# Shaping an antibody around a histidine on a BolA-like protein

A histidine sits in a loop just past the end of a helix, offering a ring that can both nestle against greasy side chains and form hydrogen bonds. It belongs to our target, a fungal BolA-like protein, and the binder facing it is an antibody Fv. All structures and effects on binding described here come from computer prediction, not from experiments.

Target sequence: MFRATGITKLQSSATRFLNAQTTTRRSYTQILSDLERQIHTKLMRSHLQPTSLEVSDISGGCGSMFAINIVSPEFKGLGMVKQHKLVNEVLKEEIKGWHGLQLSTKAE

Starting design: VH: EVQLVESGGGLVKPGGSLRLSCAASGYTFDLVSAHWVRQAPGKGLEWIGYIGLFNDYTHYNEKFKTRFTISVDKAKNSAYLQMNSLRAEDTAVYYCTRVTLTTPALDYWGQGTLVTVSS VL: DIQMTQSPSSLSASVGDRVTITCRASEDIDGMLAWYQQKPGKVPKLLIYDASTLQTGVPSRFSGTGSGTDYTLTISSLQPEDVATYFCQQYKSRSYTFGQGTKLEIK

Predicted complex (target, then binder):
Amino acid sequence: MFRATGITKLQSSATRFLNAQTTTRRSYTQILSDLERQIHTKLMRSHLQPTSLEVSDISGGCGSMFAINIVSPEFKGLGMVKQHKLVNEVLKEEIKGWHGLQLSTKAE
Amino acid sequence: EVQLVESGGGLVKPGGSLRLSCAASGYTFDLVSAHWVRQAPGKGLEWIGYIGLFNDYTHYNEKFKTRFTISVDKAKNSAYLQMNSLRAEDTAVYYCTRVTLTTPALDYWGQGTLVTVSS
Amino acid sequence: DIQMTQSPSSLSASVGDRVTITCRASEDIDGMLAWYQQKPGKVPKLLIYDASTLQTGVPSRFSGTGSGTDYTLTISSLQPEDVATYFCQQYKSRSYTFGQGTKLEIK
Repeated sequence: MFRATGITKLQSSATRFLNAQTTTRRSYTQILSDLERQIHTKLMRSHLQPTSLEVSDISGGCGSMFAINIVSPEFKGLGMVKQHKLVNEVLKEEIKGWHGLQLSTKAE
Repeated sequence: EVQLVESGGGLVKPGGSLRLSCAASGYTFDLVSAHWVRQAPGKGLEWIGYIGLFNDYTHYNEKFKTRFTISVDKAKNSAYLQMNSLRAEDTAVYYCTRVTLTTPALDYWGQGTLVTVSS
Repeated sequence: DIQMTQSPSSLSASVGDRVTITCRASEDIDGMLAWYQQKPGKVPKLLIYDASTLQTGVPSRFSGTGSGTDYTLTISSLQPEDVATYFCQQYKSRSYTFGQGTKLEIK
């Protein structure tokens, strides 16, 4: 590019990196695996209706360990064990195939 | 077998109050929310609000929030709709219904109880 | 509140016809939509939730499709017992709302 702002001169490695990487098929801003998306959708469509929800496969893409951060008004008045029980009930079939779950729940 | 039975409907004068009951059986009470929906004669469905039976959390249609209150008595497996300052426009069949954690729609409906507000 | 608009308000069709009822939300509801059937003199009954998932016991001639703001209930071959008013309902918001209803008649 005209180089860039200001004055020119320097061809930077950052510019070449960006150009070379724009040919990838994936968008770095929307990376959710199919499994992460399925779990996210199931929790969002449940009665919990989270106000904030993050789902991550923490097994390196193997789909066997997940971290879930979920905020729901439906957790109000419940201790952490009961909050986790509600999440586990929504995901009870999916959890059968997992080696681990890191779960963070918050009422507000 | 899931059953929801409403009671407490009847004739009431404008400005009056009425308390509807919904007796529930046949399911795990602590994994559901209880909803109230009404239907004026010849009209469509209007959602009033719910109470979560696992946490007593309530949420209301803003139209009713100042006059109607939803509560629960878990020992009796019952939910209630307290209606105050009733008007002719509140004349309707009132339904009790439910939502579960995994089926987030109104999957079972009671038979309804008629409330008539008239001089 | 998310407004739900059904179309048409009423329709008549013959037994065996394919019937389509549409529901439009005032904003994206991400498939968080249910369909209900209310036969004359009866209470409403859940037909479909999550836009396309049939409730247990609902005949397979009923189906639902749609995404975003536009949703459709289809009856593939109308039967006499399908005379009813049909309502859509969104649950994307905690303030649930119904469409105004579509009255379906035979003939």

Numbering runs sequentially along each chain. Binder residues are labeled VH or VL, and all others belong to the target. The histidine is His47, and at the outset VH Ser33, Tyr50, Phe54 and Val99 surround it. Each design is built on the running best and compared with it.

## The His47 loop and its surroundings

VH Asp30Trp + VL Arg94Asn is predicted to weaken binding sharply. In the starting design, VH Asp30 forms a salt bridge with Lys85. VL Arg94 forms another with Glu74, hydrogen bonds to the backbone of Leu48 and Gln49, and rests against Gln49 and Pro73. Neither replacement is charged, and asparagine lacks arginine's reach. The model finds no reliable placement for this variant, and either change could be responsible.

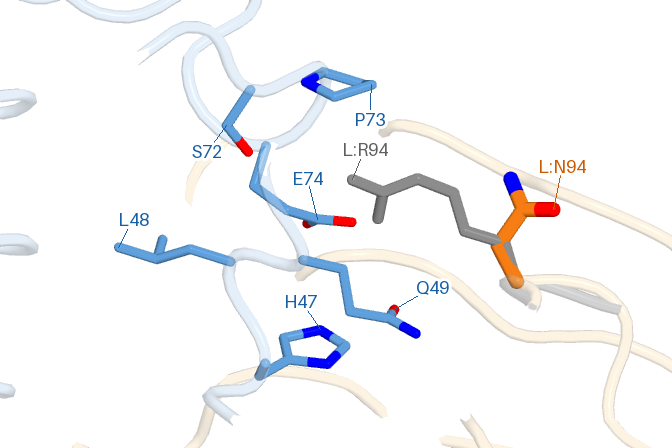
VL Arg94Asn overlaid on the starting pose near target Leu48, Gln49, Pro73 and Glu74, with the old side chain gray, the new one orange and the target's residues blue. Only one of the repeated predictions is pictured each time, with dashes for its possible hydrogen bonds; a bond that most other predictions lack is treated as absent in the text.

When VL Asp30Trp + VL Tyr96Ser is modeled, the complex is greatly destabilized, with no dependable pose. VL Asp30 hydrogen bonds to Arg45 through its own backbone, while VL Tyr96 only grazes His47 and Gln49. Tryptophan may crowd Arg45 and removes a nearby negative charge, while serine may leave a gap in CDR-L3. The two effects cannot be separated.

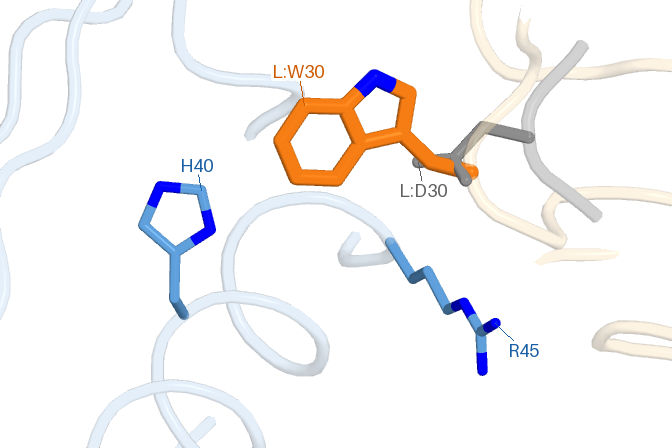
VL Asp30Trp, shown with target His40 and Arg45.

If the binder takes on VH Leu101Gln + VH Thr103His, its complex is expected to form more readily. Both positions lie in CDR-H3. VH Leu101 lies against Leu48 and Glu89, whereas the glutamine only brushes His47 and Glu89. VH Thr103 has no lasting contact, and the histidine just reaches Arg45.

Such light touches explain little, but neighboring VH Pro104 now also rests on Gln49, so the loop may be settling better. The pair is carried forward as the running best.

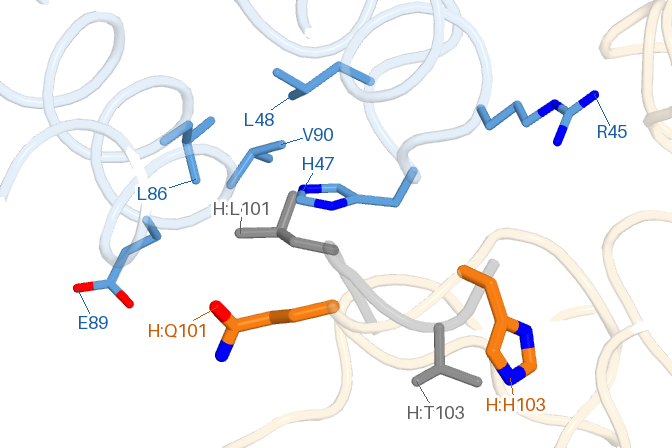
VH Leu101Gln + VH Thr103His, shown with target Arg45, His47, Leu48 and Glu89.

Upon VL Arg94His + VL Tyr96Ile, the modeled complex forms far less readily, and its arrangement becomes uncertain. Histidine is short and mostly neutral, a poor substitute for an arginine that spans Glu74 and the backbone of Leu48 and Gln49. VL Tyr96 only skims Gln49. Both designs that replace VL Arg94 fare badly, which suggests it matters, although each carries a second change.

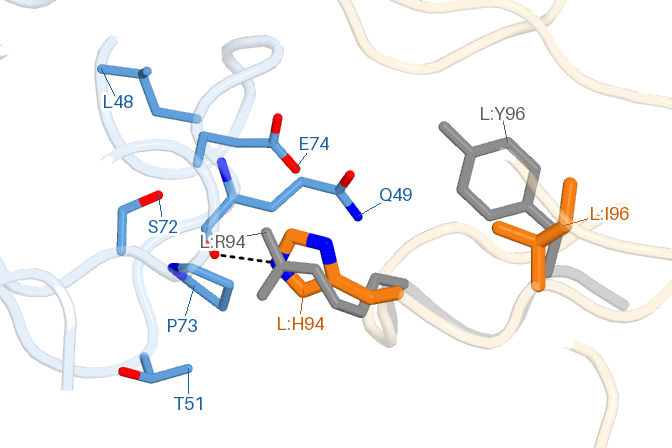
VL Arg94His + VL Tyr96Ile, shown with target Leu48, Gln49, Pro73 and Glu74.

## The flanks at Lys76 and Arg45

Introducing VH Tyr57Leu + VL Asp50Tyr greatly lowers the predicted affinity. In the running best, the ring of VH Tyr57 lies across Pro73 and Lys76, and VL Asp50 in CDR-L2 sits against Arg45. The variant gives up a flat surface on one flank and a complementary charge on the other, and the model cannot dock it convincingly.

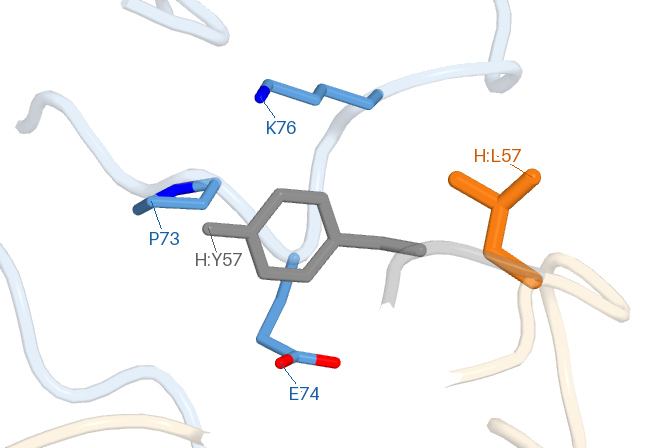
VH Tyr57Leu, shown with target Pro73, Glu74 and Lys76.

With VL Asp50Tyr alone, the binder is predicted to hold the target far less firmly, again without a trustworthy pose. Arg45 probably prefers a small acidic neighbor to a bulky neutral ring. This change is enough to account for the previous result, so the effect of VH Tyr57Leu remains unknown.

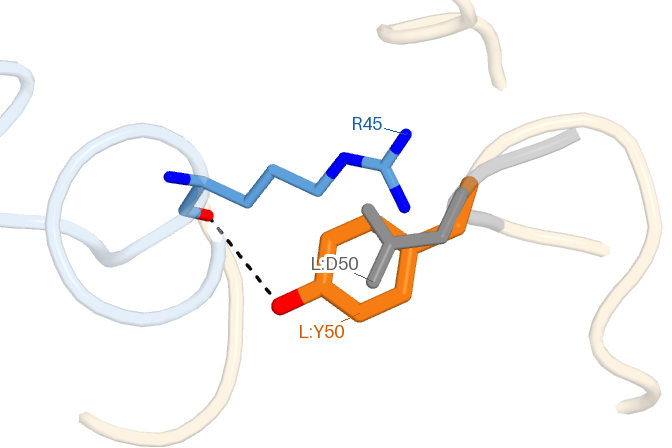
VL Asp50Tyr, shown with target Arg45.

## CDR-H2 and the surface around Glu74

VH Phe54Ile + VL Lys92Arg strengthens predicted binding. By this stage VH Phe54 makes only glancing contact with Leu78, and the isoleucine settles properly against it. VL Lys92 has no persistent partner, while the arginine lightly touches Met44. A compact, branched side chain plausibly fits this hydrophobic patch better than a ring, though either change could supply the gain. Both join the running best.

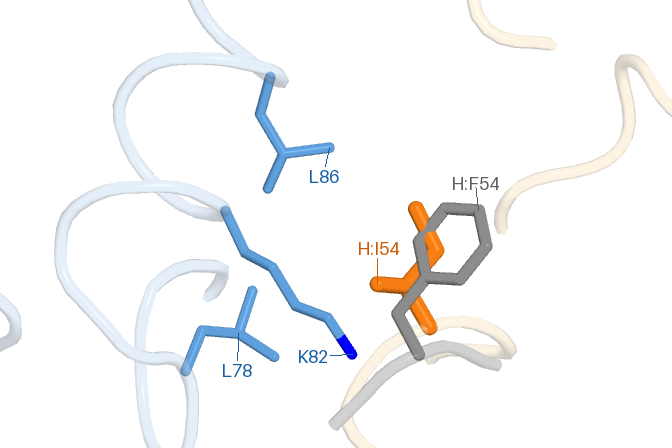
VH Phe54Ile, shown with target Leu78, Lys82 and Leu86.

When VH Gly52Ser is modeled, the complex is stabilized. Glycine makes no steady contact, but the serine hydrogen bonds to Glu74, whose carboxylate is a natural partner for a hydroxyl. Meanwhile VH Ile54 shifts from Leu78 to Leu86, and VL Arg94 stops leaning on Gln49. The gain belongs to this single change, most likely through the new bond, and the design becomes the running best.

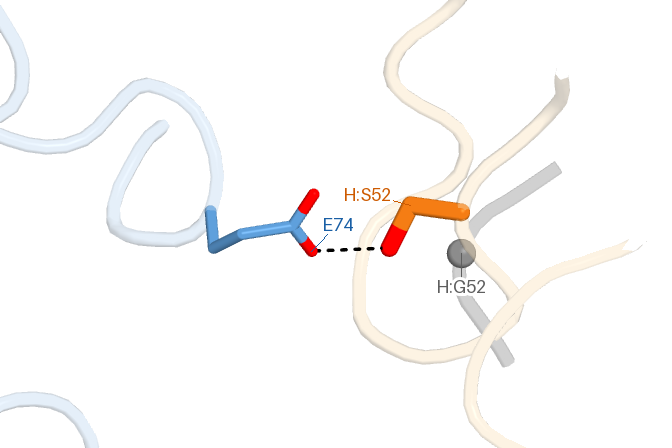
VH Gly52Ser, shown with target Glu74.

If the binder takes on VH Ile54Lys + VL Tyr91Leu, its complex is expected to form far less readily. The lysine still lies against Leu86, but brings a charge to a hydrophobic spot. VL Tyr91 hydrogen bonds to Gln49 through its backbone, and with leucine only a faint touch remains. VH Pro104 also loses its contact with Arg45, although VL Arg94 returns to Gln49. Either change could be unsettling the fit.

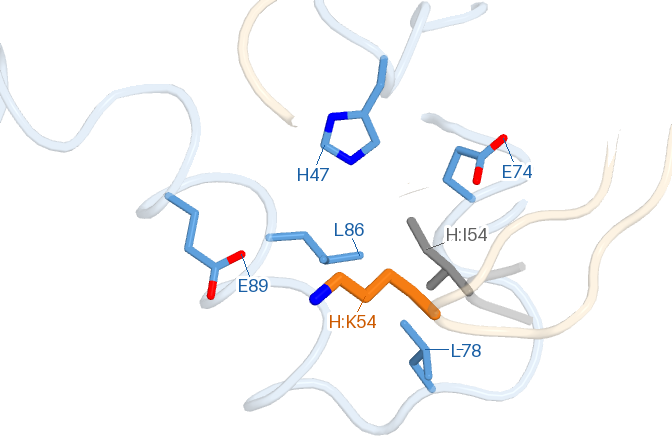
VH Ile54Lys, shown with target His47, Leu78, Leu86 and Glu89.

Upon VH Tyr50Arg + VH Tyr57Phe, the modeled complex forms about as readily as before. VH Tyr50 hydrogen bonds to Glu74, whereas the arginine bonds to Gln49, and the ring at VH 57 moves from Pro73 to Lys76. VL Arg94 trades its bonds to the target backbone for a side-on contact with Gln49, and VH Gln101 comes to rest on His47. Gains and losses appear to cancel, and the running best stays as it is.

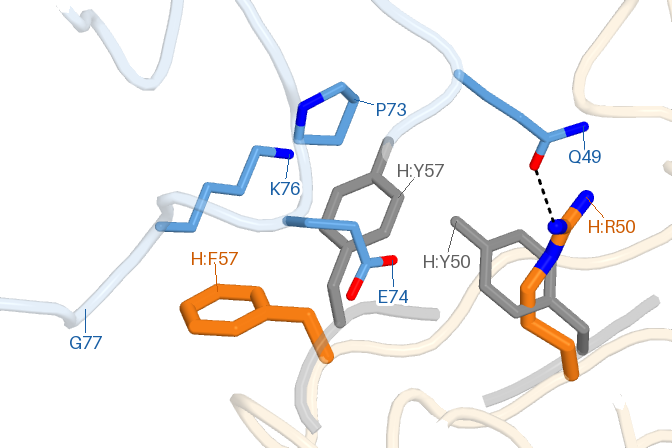
VH Tyr50Arg + VH Tyr57Phe, shown with target Gln49, Pro73, Glu74 and Lys76.

## The heavy chain along Arg45 to Gln49

Introducing VH Pro104Ser lowers the predicted affinity. The proline fits against Arg45, Ser46 and Gln49. Serine keeps the Gln49 contact and hydrogen bonds to the backbone of Arg45 and Ser46, which looks attractive on paper. Those bonds may simply replace ones made with water, however, while the snug fit and stiffness of the proline ring are lost.

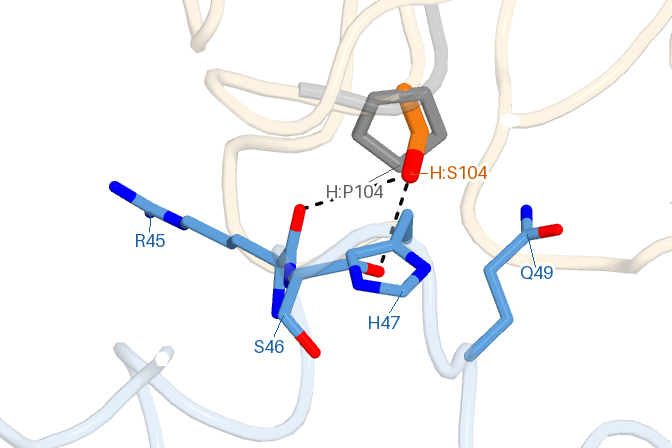
VH Pro104Ser, shown with target Arg45, Ser46, His47 and Gln49.

With VH Ile54Tyr + VH Gln101Pro, the binder is predicted to hold the target far less firmly. The tyrosine keeps isoleucine's contact with Leu86, and also presses on His47 and hydrogen bonds to it. Where the glutamine only brushes His47, the proline lies against it and adds a bond through its backbone. These richer contacts do not explain the loss. Crowding or a strained CDR-H3 is possible, but neither change is tested alone.

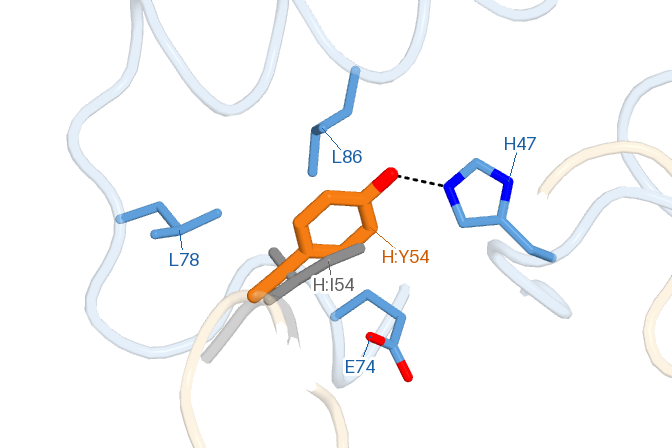
VH Ile54Tyr, shown with target His47, Glu74, Leu78 and Leu86.

VH Pro104Arg severely weakens predicted binding. The arginine covers the same residues as proline and adds hydrogen bonds to Gln49 and the Met44 backbone. But VH Tyr50 switches from Glu74 to Gln49, VL Tyr91 loses its bond to Gln49, and VL Arg94 loses its bond to Leu48. The long side chain seems to disrupt the surrounding network, and it places a positive charge beside Arg45.

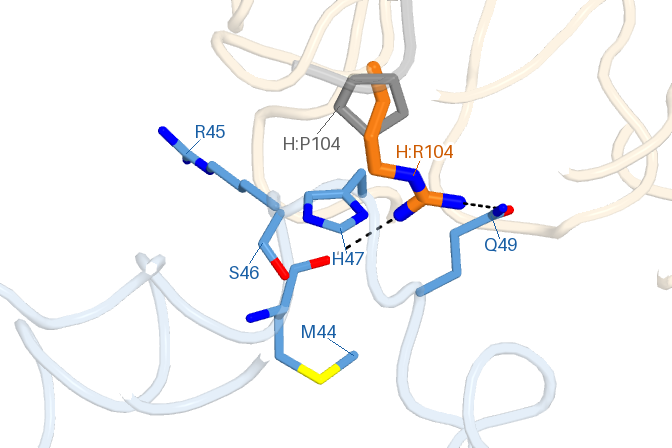
VH Pro104Arg, shown with target Met44, Arg45, Ser46 and Gln49.

When VH Val32Gln is modeled, the complex is destabilized. Both side chains at this CDR-H1 position lie against His47, so the contacts alone give no reason. A small nonpolar valine may suit the ring better than a flexible glutamine whose amide finds no partner on the target.

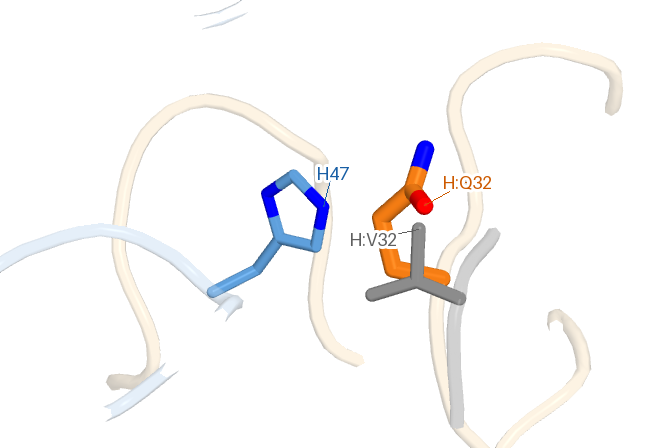
VH Val32Gln, shown with target His47.

If the binder takes on VH Pro104Gly + VL Tyr96Gln, its complex is expected to form far less readily. Proline's broad contact with Arg45, Ser46 and Gln49 shrinks to a slight touch on Arg45, while VL 96 grazes Gln49 before and after. Losing the proline ring fits the other results at VH 104, though the VL change may contribute.

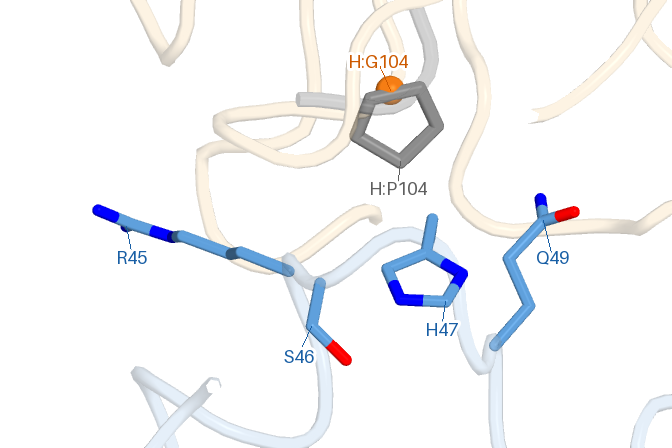
VH Pro104Gly, shown with target Arg45, Ser46, His47 and Gln49.

## What this target wants

The best design overall combines VH Gly52Ser + VH Phe54Ile + VH Leu101Gln + VH Thr103His + VL Lys92Arg. It is predicted to bind far better than the starting design, and its interface is modeled with confidence.

Final design: VH: EVQLVESGGGLVKPGGSLRLSCAASGYTFDLVSAHWVRQAPGKGLEWIGYISLINDYTHYNEKFKTRFTISVDKAKNSAYLQMNSLRAEDTAVYYCTRVTQTHPALDYWGQGTLVTVSS VL: DIQMTQSPSSLSASVGDRVTITCRASEDIDGMLAWYQQKPGKVPKLLIYDASTLQTGVPSRFSGTGSGTDYTLTISSLQPEDVATYFCQQYRSRSYTFGQGTKLEIK

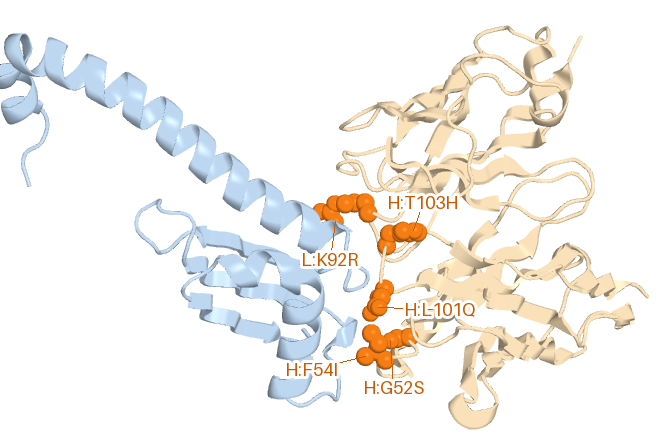
The whole final complex, with the target pale blue, the binder pale orange and the side chains that differ from the start as orange spheres.

The predictions favor surrounding Glu74 with hydrogen bond donors: hydroxyls at VH 50 and 52, and a long, positive arginine at VL 94 that also reaches the backbone of Leu48 and Gln49. Alongside them, VH Asn55 bonds to the backbone of Pro73, Glu74 and Lys76, and VH Tyr57 covers Pro73. Arg45 is best served by an acidic residue at VL 50, with VL Asp30 and VL Met32 close by.

Elsewhere, the models prefer compact nonpolar side chains: proline at VH 104 against Arg45, Ser46 and Gln49, valine at VH 32 against His47, and, less certainly, isoleucine at VH 54 against Leu86.

They argue against a bulky ring at VL 50, glutamine at VH 32 and replacing VH Pro104, even when the substitute adds hydrogen bonds. VL Tyr91, Arg94 and Tyr96 also look safest left alone, although each is only ever changed together with another residue.